Client: My target is a STAS domain-containing protein from Ectothiorhodospira. The site is a largely hydrophobic patch of helices beside an acidic loop.

Target sequence: MSEAHLESADRGLRLVGELTQETVPGLWAESQKRFKEGQGGCRVDLSGVTRTDSAGVALLVEWMRLCGGPQGGLRFVGVPDRMWDLVRLSDLDGVMPLERDD

Starting minibinder: SEAEKRRAIDELFERFFSLELKVYELKARKKTIDPEERRAKARDLLAKLDDVEAKFIAVGASDEQLEQVRDFKAVVKALIQ

The predicted pose of the binder on its target:
């Protein structure tokens, strides 16, 4: 069973759970309200993501676009290895504002 | 130039993922949307994906990148049924 939710976090949001075609539409709908109210912040913490496929990448791309594109100030932190793999396959690893775990 | 090619590929992937999200939103409405409206929206999305695929081919996307697009088109075709 796929479950996911958004949490408020310092300076942004934290994404928790599985990112799938079943969970992403609800996450997107909820997030649009938060960004319209100025509560999206400058970062999205992905360290709580337990599973992802291309639906997760689609969500991140749309958040990036909503916030003004690659230079819009939004950053993604705590990025899981699977997400990095999908982003590289899609040739977006040089464009998306992803921070590596060191 | 190389920078222009990279930018074109990046823009195509951004468009592809935007379409992917729209498809998932449509799937989530399956129980509430009028079936003819669902099919019309799915056909429009498929046409846009056909255009994206053609542009990926023109810029020389890899076989793996093209497979990603083609696999997703199958998901959209199922929504037309």
């Amino acid at each position: 069973m796929s479950e996911a939710h958004l949490e408020s976090a310092d300076r942004g949001l934290r994404l928790v759970g599985e990112l799938t075609q079943e969970t992403v539409p609800g996450l997107w709908a909820e997030s649009q309200k938060r960004f319209k109210e100025g509560q999206g912040g400058c970062r999205v913490d992905l360290s709580g993501v337990t599973r992802t496929d291309s639906a997760g990448v689609a969500l991140l791309v749309e958040w990036m676009r909503l916030c003004g594109g690659p230079q819009g100030g939004l950053r993604f932190v705590g990025v899981p290895d699977r997400m990095w793999d999908l982003v590289r396959l899609s040739d977006l690893d040089g464009v998306m504002p992803l921070e590596r775990d060191d | 130039s190389e920078a222009e090619k990279r930018r074109a590929i990046d823009e195509l992937f951004e468009r592809f993922f935007s379409l992917e999200l729209k498809v998932y939103e449509l799937k989530a409405r399956k129980k509430t949307i009028d079936p003819e409206e669902r099919r019309a929206k799915a056909r429009d999305l498929l046409a846009k994906l056909d255009d994206v695929e053609a542009k990926f081919i023109a810029v020389g996307a890899s076989d793996e990148q093209l497979e990603q697009v083609r696999d997703f088109k199958a998901v959209v075709k199922a929504l037309i049924q």

Consultant: All structures and binding outcomes here are computed, and none comes from an experiment. Each step makes replacements in the template, the best binder so far.

Client: Binder E20, in helix 1, hydrogen-bonds to target S54 and touches A58. Should I prioritize E20->W?

Consultant: No, predicted binding falls sharply. No reliable pose emerges, but tryptophan is probably too bulky here.

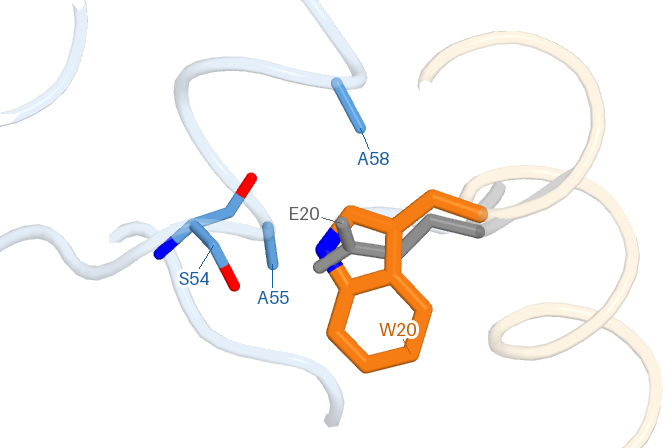
E20->W is overlaid on the earlier pose near target S54 and A58, with the old side chain gray, the new orange and target residues blue. Each close-up shows one of several predicted models, with close polar atoms joined by dashes; the description keeps to bonds found in a majority of the models.

Client: Binder Y24 rests against target Q21, P25 and A55, while binder K27 and Q68 hydrogen-bond to target Q21 and S90, respectively. Y24->F, K27->V and Q68->F: keep or toss?

Consultant: Toss; modelled binding is far worse, and the pose is uncertain. Losing polar groups may matter, but no single replacement can be blamed.

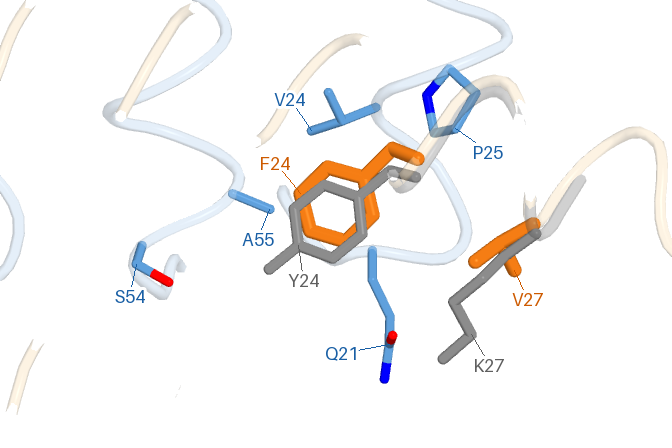
Y24->F and K27->V are overlaid on the earlier pose near target Q21 and P25.

Client: Binder I9 lies against target D91. Which binds more tightly, I9->E or the template?

Consultant: The template, by a wide predicted margin. The variant has no dependable pose; glutamate plausibly repels the aspartate.

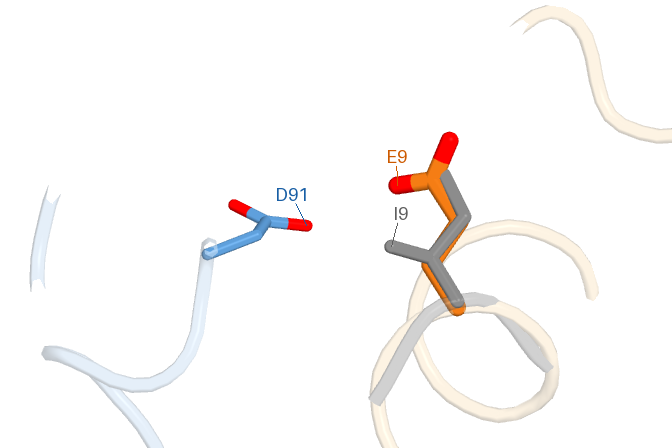
I9->E is overlaid on the earlier pose beside target D91.

Client: Binder F17 nestles among target V57, A58, V61, S90 and L92. Should I prioritize F17->L?

Consultant: No, expected binding drops steeply, with no convincing pose. Leucine likely underfills this hydrophobic hollow.

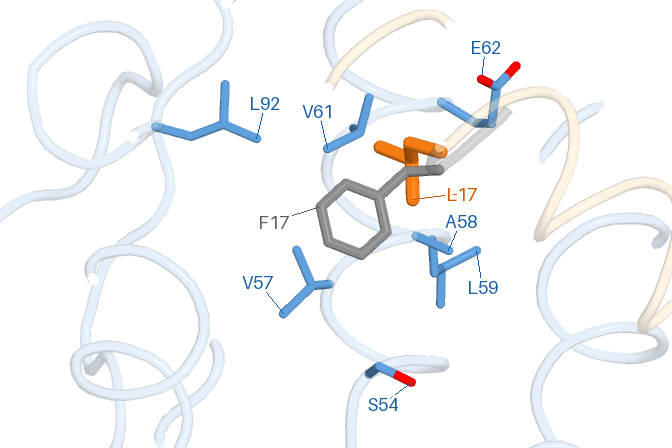
F17->L is overlaid on the earlier pose near target V57, V61 and L92.

Client: Binder F13 covers target S90, D91 and L92. Keep or toss F13->N?

Consultant: Toss; computed binding worsens greatly. The placement is unresolved, but small, polar asparagine probably cannot replace the ring's packing.

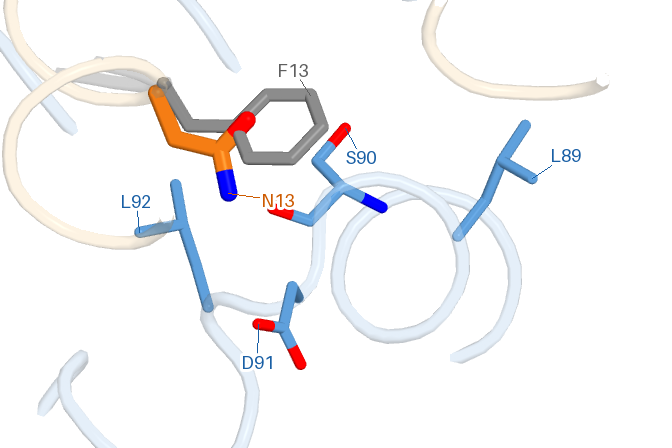
F13->N is overlaid on the earlier pose near target S90, D91 and L92.

Client: Binder Q65, in helix 3, grazes target D91. How does Q65->M compare with the template?

Consultant: The template is predicted to bind better. The variant lacks a trustworthy pose, and so faint a contact explains little.

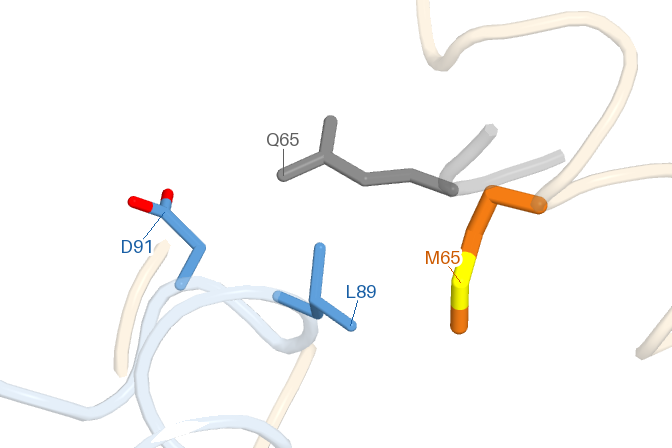
Q65->M is shown with target L89 and D91.

Client: Binder D10 touches target V95 and sits near target D91, another negative charge. Should I prioritize D10->Q?

Consultant: Yes, predicted binding rises greatly, and this becomes the template. Q10 hydrogen-bonds to the target's D91 backbone and packs against D91, L92 and V95. Binder Q65 also bonds to D91. Trading repulsion for a hydrogen bond likely explains the gain.

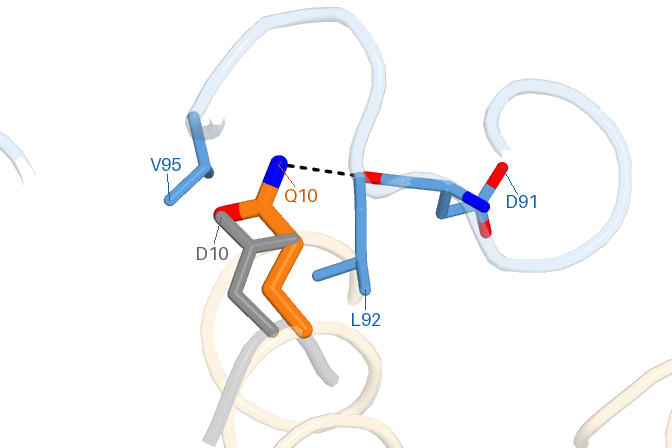
D10->Q is shown with target D91, L92 and V95.

Client: Back to binder E20, against target S54 and A58: keep or toss E20->T?

Consultant: Toss; modelled binding worsens. Threonine loses S54 and only brushes A58, suggesting it is too short.

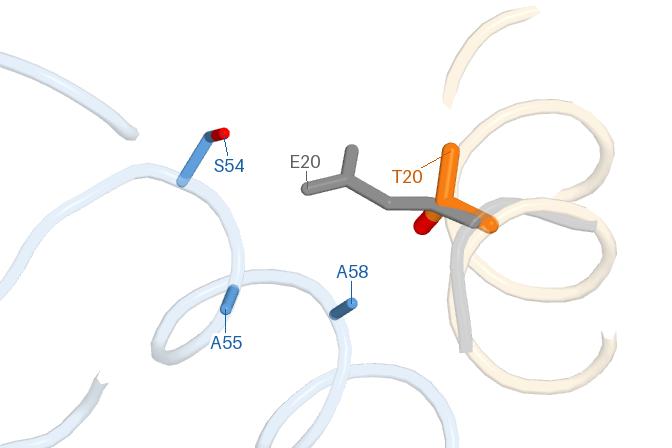
E20->T is shown with target S54 and A58.

Client: Binder E14 skims target V61, M64, R65, L92 and V95. Which binds more tightly, E14->L or the template?

Consultant: The variant, in the predictions, so it becomes the template. L14 packs against target V61 and L92 and makes a backbone hydrogen bond with target R65, which also bonds to binder S18. Leucine presumably suits these greasy neighbours better than a charge does.

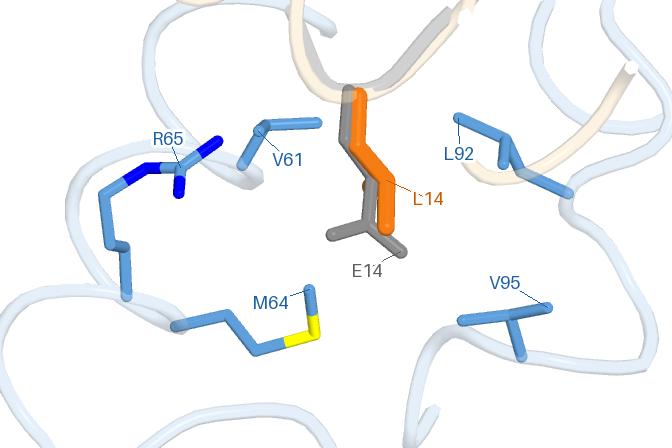
E14->L is shown with target V61, R65 and L92.

Client: Binder F13 contacts target S90 and L92, binder K27 bonds to target Q21, and binder E64 grazes target L89. Should I prioritize F13->L, K27->Q and E64->P together?

Consultant: No, expected binding falls sharply. L13 retains only L92, Q27 hardly reaches Q21, P64 has no lasting contact, and binder Q10 loses its hydrogen bond. Reduced packing could be responsible, as could proline disturbing helix 3.

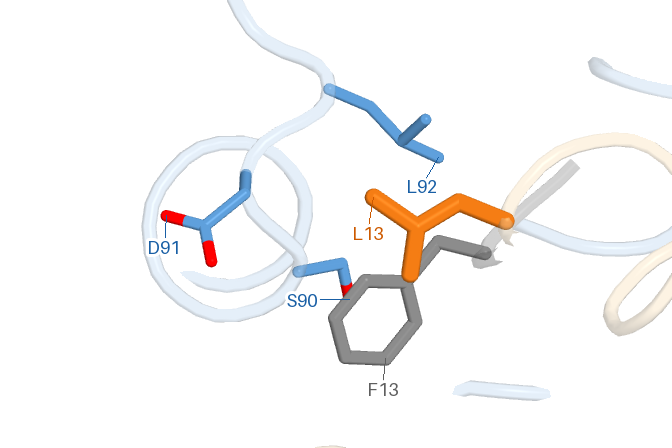
F13->L is shown with target S90 and L92.

Client: Binder E20 still hydrogen-bonds to target S54. Keep or toss E20->I?

Consultant: Either; predicted binding is about the same, and the template stays. I20 loses that bond but packs against target A58, while binder R6 gains a salt bridge to target D91. Isoleucine may compensate with packing that threonine cannot supply.

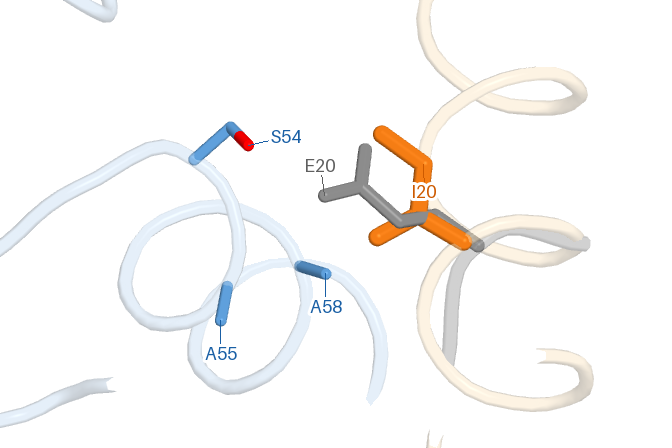
E20->I is shown with target S54 and A58.

Client: Binder K27 bonds to target Q21, binder A54 in helix 2 has no stable contact, and binder E64 brushes target L89. Does combining K27->A, A54->E and E64->A beat the template?

Consultant: They look equivalent computationally, so the template stays. A27 lets go of Q21, the other two sites change little, and binder E20 and Q65 gain hydrogen bonds to the target backbone. The lysine's bond seems dispensable in this combination.

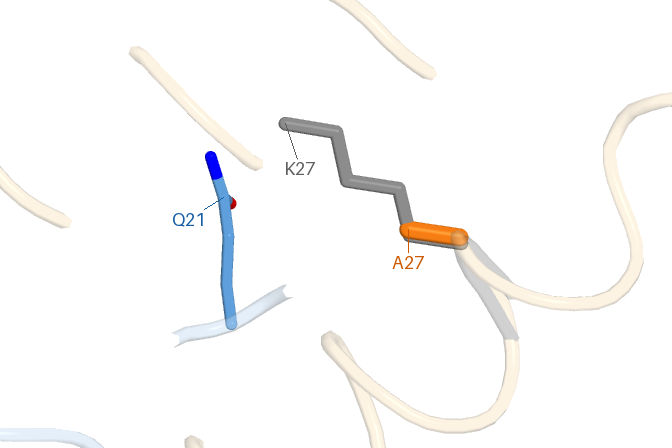
K27->A is shown with target Q21.

Client: Binder L21 touches target W28 and E62, binder Y24 covers target Q21, P25 and A55, and binder Q65 bonds to target D91. Should I prioritize L21->I, Y24->A and Q65->T together?

Consultant: No, computed binding is far weaker. I21 keeps its partners and adds target A58, but A24 retains only P25, and T65 loses the bond. The missing tyrosine ring is a plausible cause, though it is not isolated.

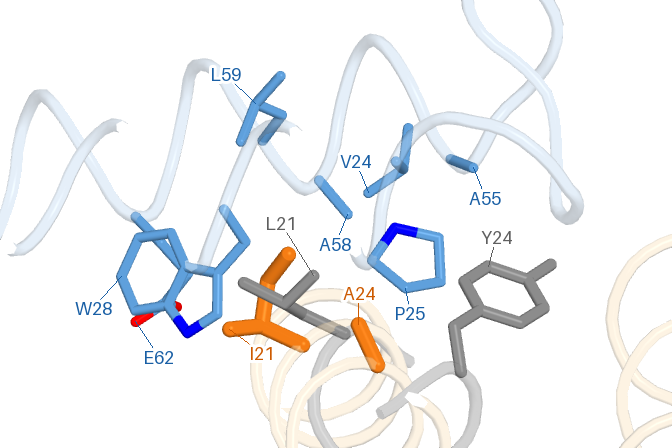
L21->I and Y24->A are shown with target P25, W28 and A58.

Client: Binder I9 leans on target D91. Keep or toss I9->V?

Consultant: Either; modelled binding is essentially unaffected, and I9 stays. Valine still reaches D91, so a slightly smaller nonpolar group apparently suffices.

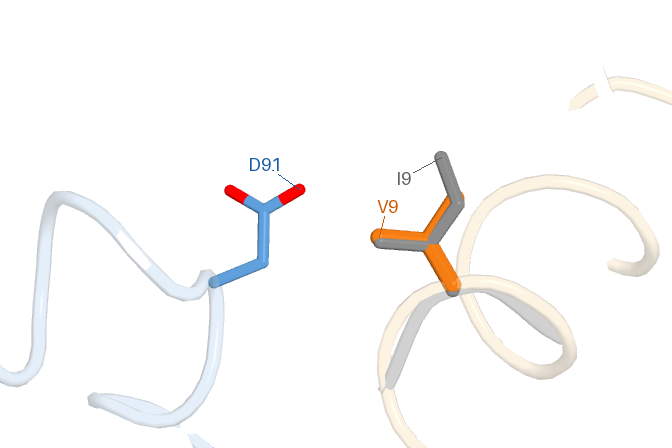
I9->V is shown with target D91.

Client: Binder F17 spans target V57, A58, V61, S90 and L92. Which binds more tightly, the current template or its F17->L variant?

Consultant: The template is expected to. L17 holds V57, A58 and V61 but loses S90 and L92, suggesting that it takes the ring to bridge the hollow.

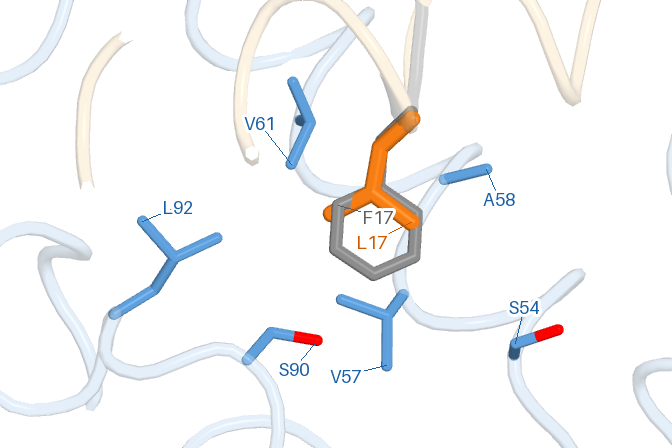
F17->L is shown with target V57, V61, S90 and L92.

Client: Besides that F17 bridge, binder Q10 bonds to the target's D91 backbone and binder E25 to target W28. Should I prioritize Q10->Y, F17->M and E25->I together?

Consultant: No, predicted binding drops heavily. Y10 touches only target V95, M17 misses target S90 and L92, and I25 meets W28 without a hydrogen bond. Any of these losses could contribute.

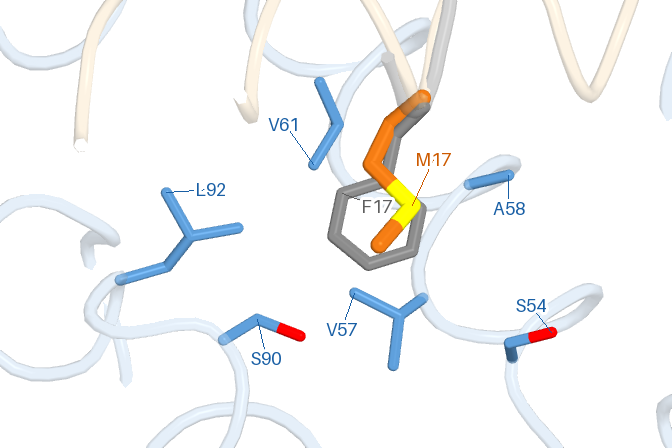
F17->M is shown with target V57, V61, S90 and L92.

Client: Binder Q68, in helix 3, now just grazes target S90, while binder F56 and F72 make no consistent target contact. F56->L, Q68->M and F72->N: keep or toss?

Consultant: Keep; modelled binding improves, making this the template. Binder M68 and Q65 pack against target L89, and Q65 bonds to its backbone. L56 and N72 stay uninvolved in the interface. Methionine meeting leucine may explain the gain, but the credit belongs to the set.

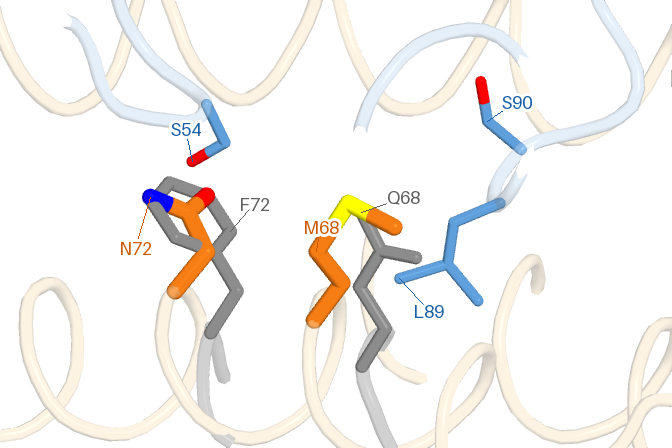
Q68->M and F72->N are shown with target S54, L89 and S90.

Client: Binder I9 touches target D91, binder Q10 bonds to its backbone, and binder F13 covers target S90 and L92. How does combining I9->H, Q10->E and F13->T compare with the template?

Consultant: The template has far stronger predicted binding. H9 gains a hydrogen bond to D91 and T13 keeps its partners, but E10 retains only target V95. Renewed charge repulsion and the lost ring may both hurt.

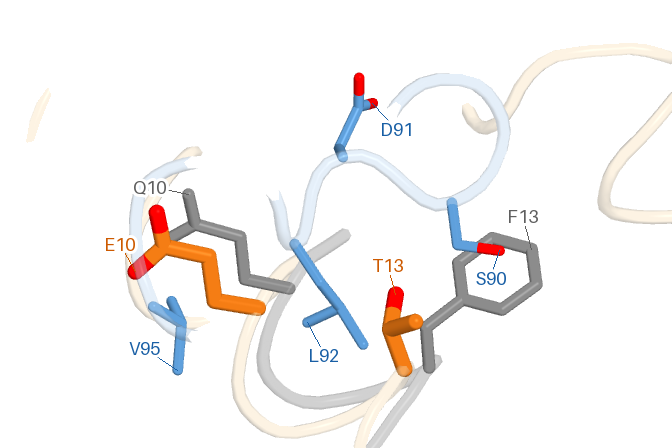
Q10->E and F13->T are shown with target S90, D91, L92 and V95.

Client: Binder L14 sits against target V61 and L92, while binder E25 and K27 bond to target W28 and Q21, respectively. Should I prioritize L14->E, E25->Q and K27->A together?

Consultant: No, expected binding falls. E14 keeps the backbone bond with target R65 but loses the packing, Q25 only skims target P25 and W28, and A27 disengages. Position 14 is the likeliest cause, since leucine beats glutamate there as a single replacement.

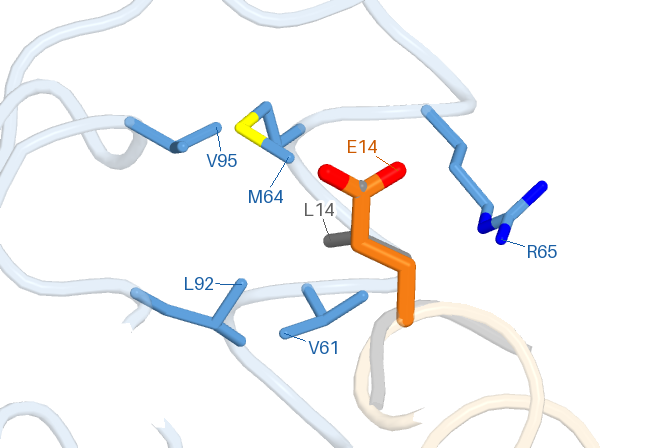
L14->E is shown with target V61, R65 and L92.

Client: Which design is best overall?

Consultant: The one carrying D10->Q, E14->L, F56->L, Q68->M and F72->N. It has a confidently modelled interface and is predicted to bind far better than the start.

Its sequence: SEAEKRRAIQELFLRFFSLELKVYELKARKKTIDPEERRAKARDLLAKLDDVEAKLIAVGASDEQLEMVRDNKAVVKALIQ

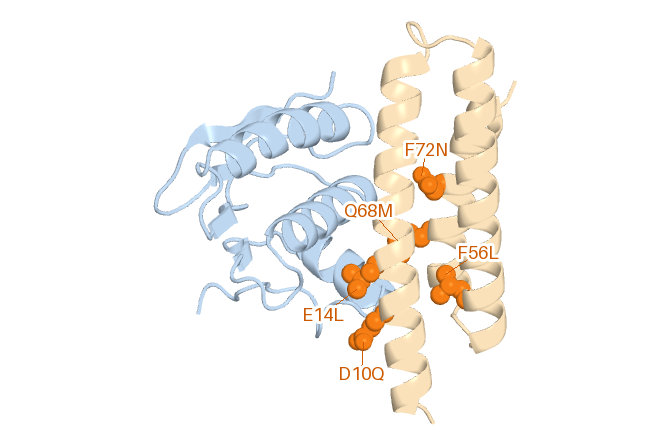
The final complex shows the target in pale blue and the binder in pale orange, with side chains that differ from the start as orange spheres.

Client: So what does this target want from a binder?

Consultant: The predictions favor a hydrophobic face on helix 1: phenylalanine at 13 and 17 and leucine at 14, gathered around target L92. Beside target D91, they favor neutral glutamine at binder position 10 and isoleucine or valine at 9. Binder Y24 over target P25 and binder M68 against target L89 also look useful, though that evidence comes from combined replacements.

Binder position 20 accepts glutamate or isoleucine, and position 27 appears tolerant of alanine. The predictions argue against acidic side chains at 9, 10 and 14, smaller substitutes for the rings at 13 and 17, and tryptophan or threonine at 20.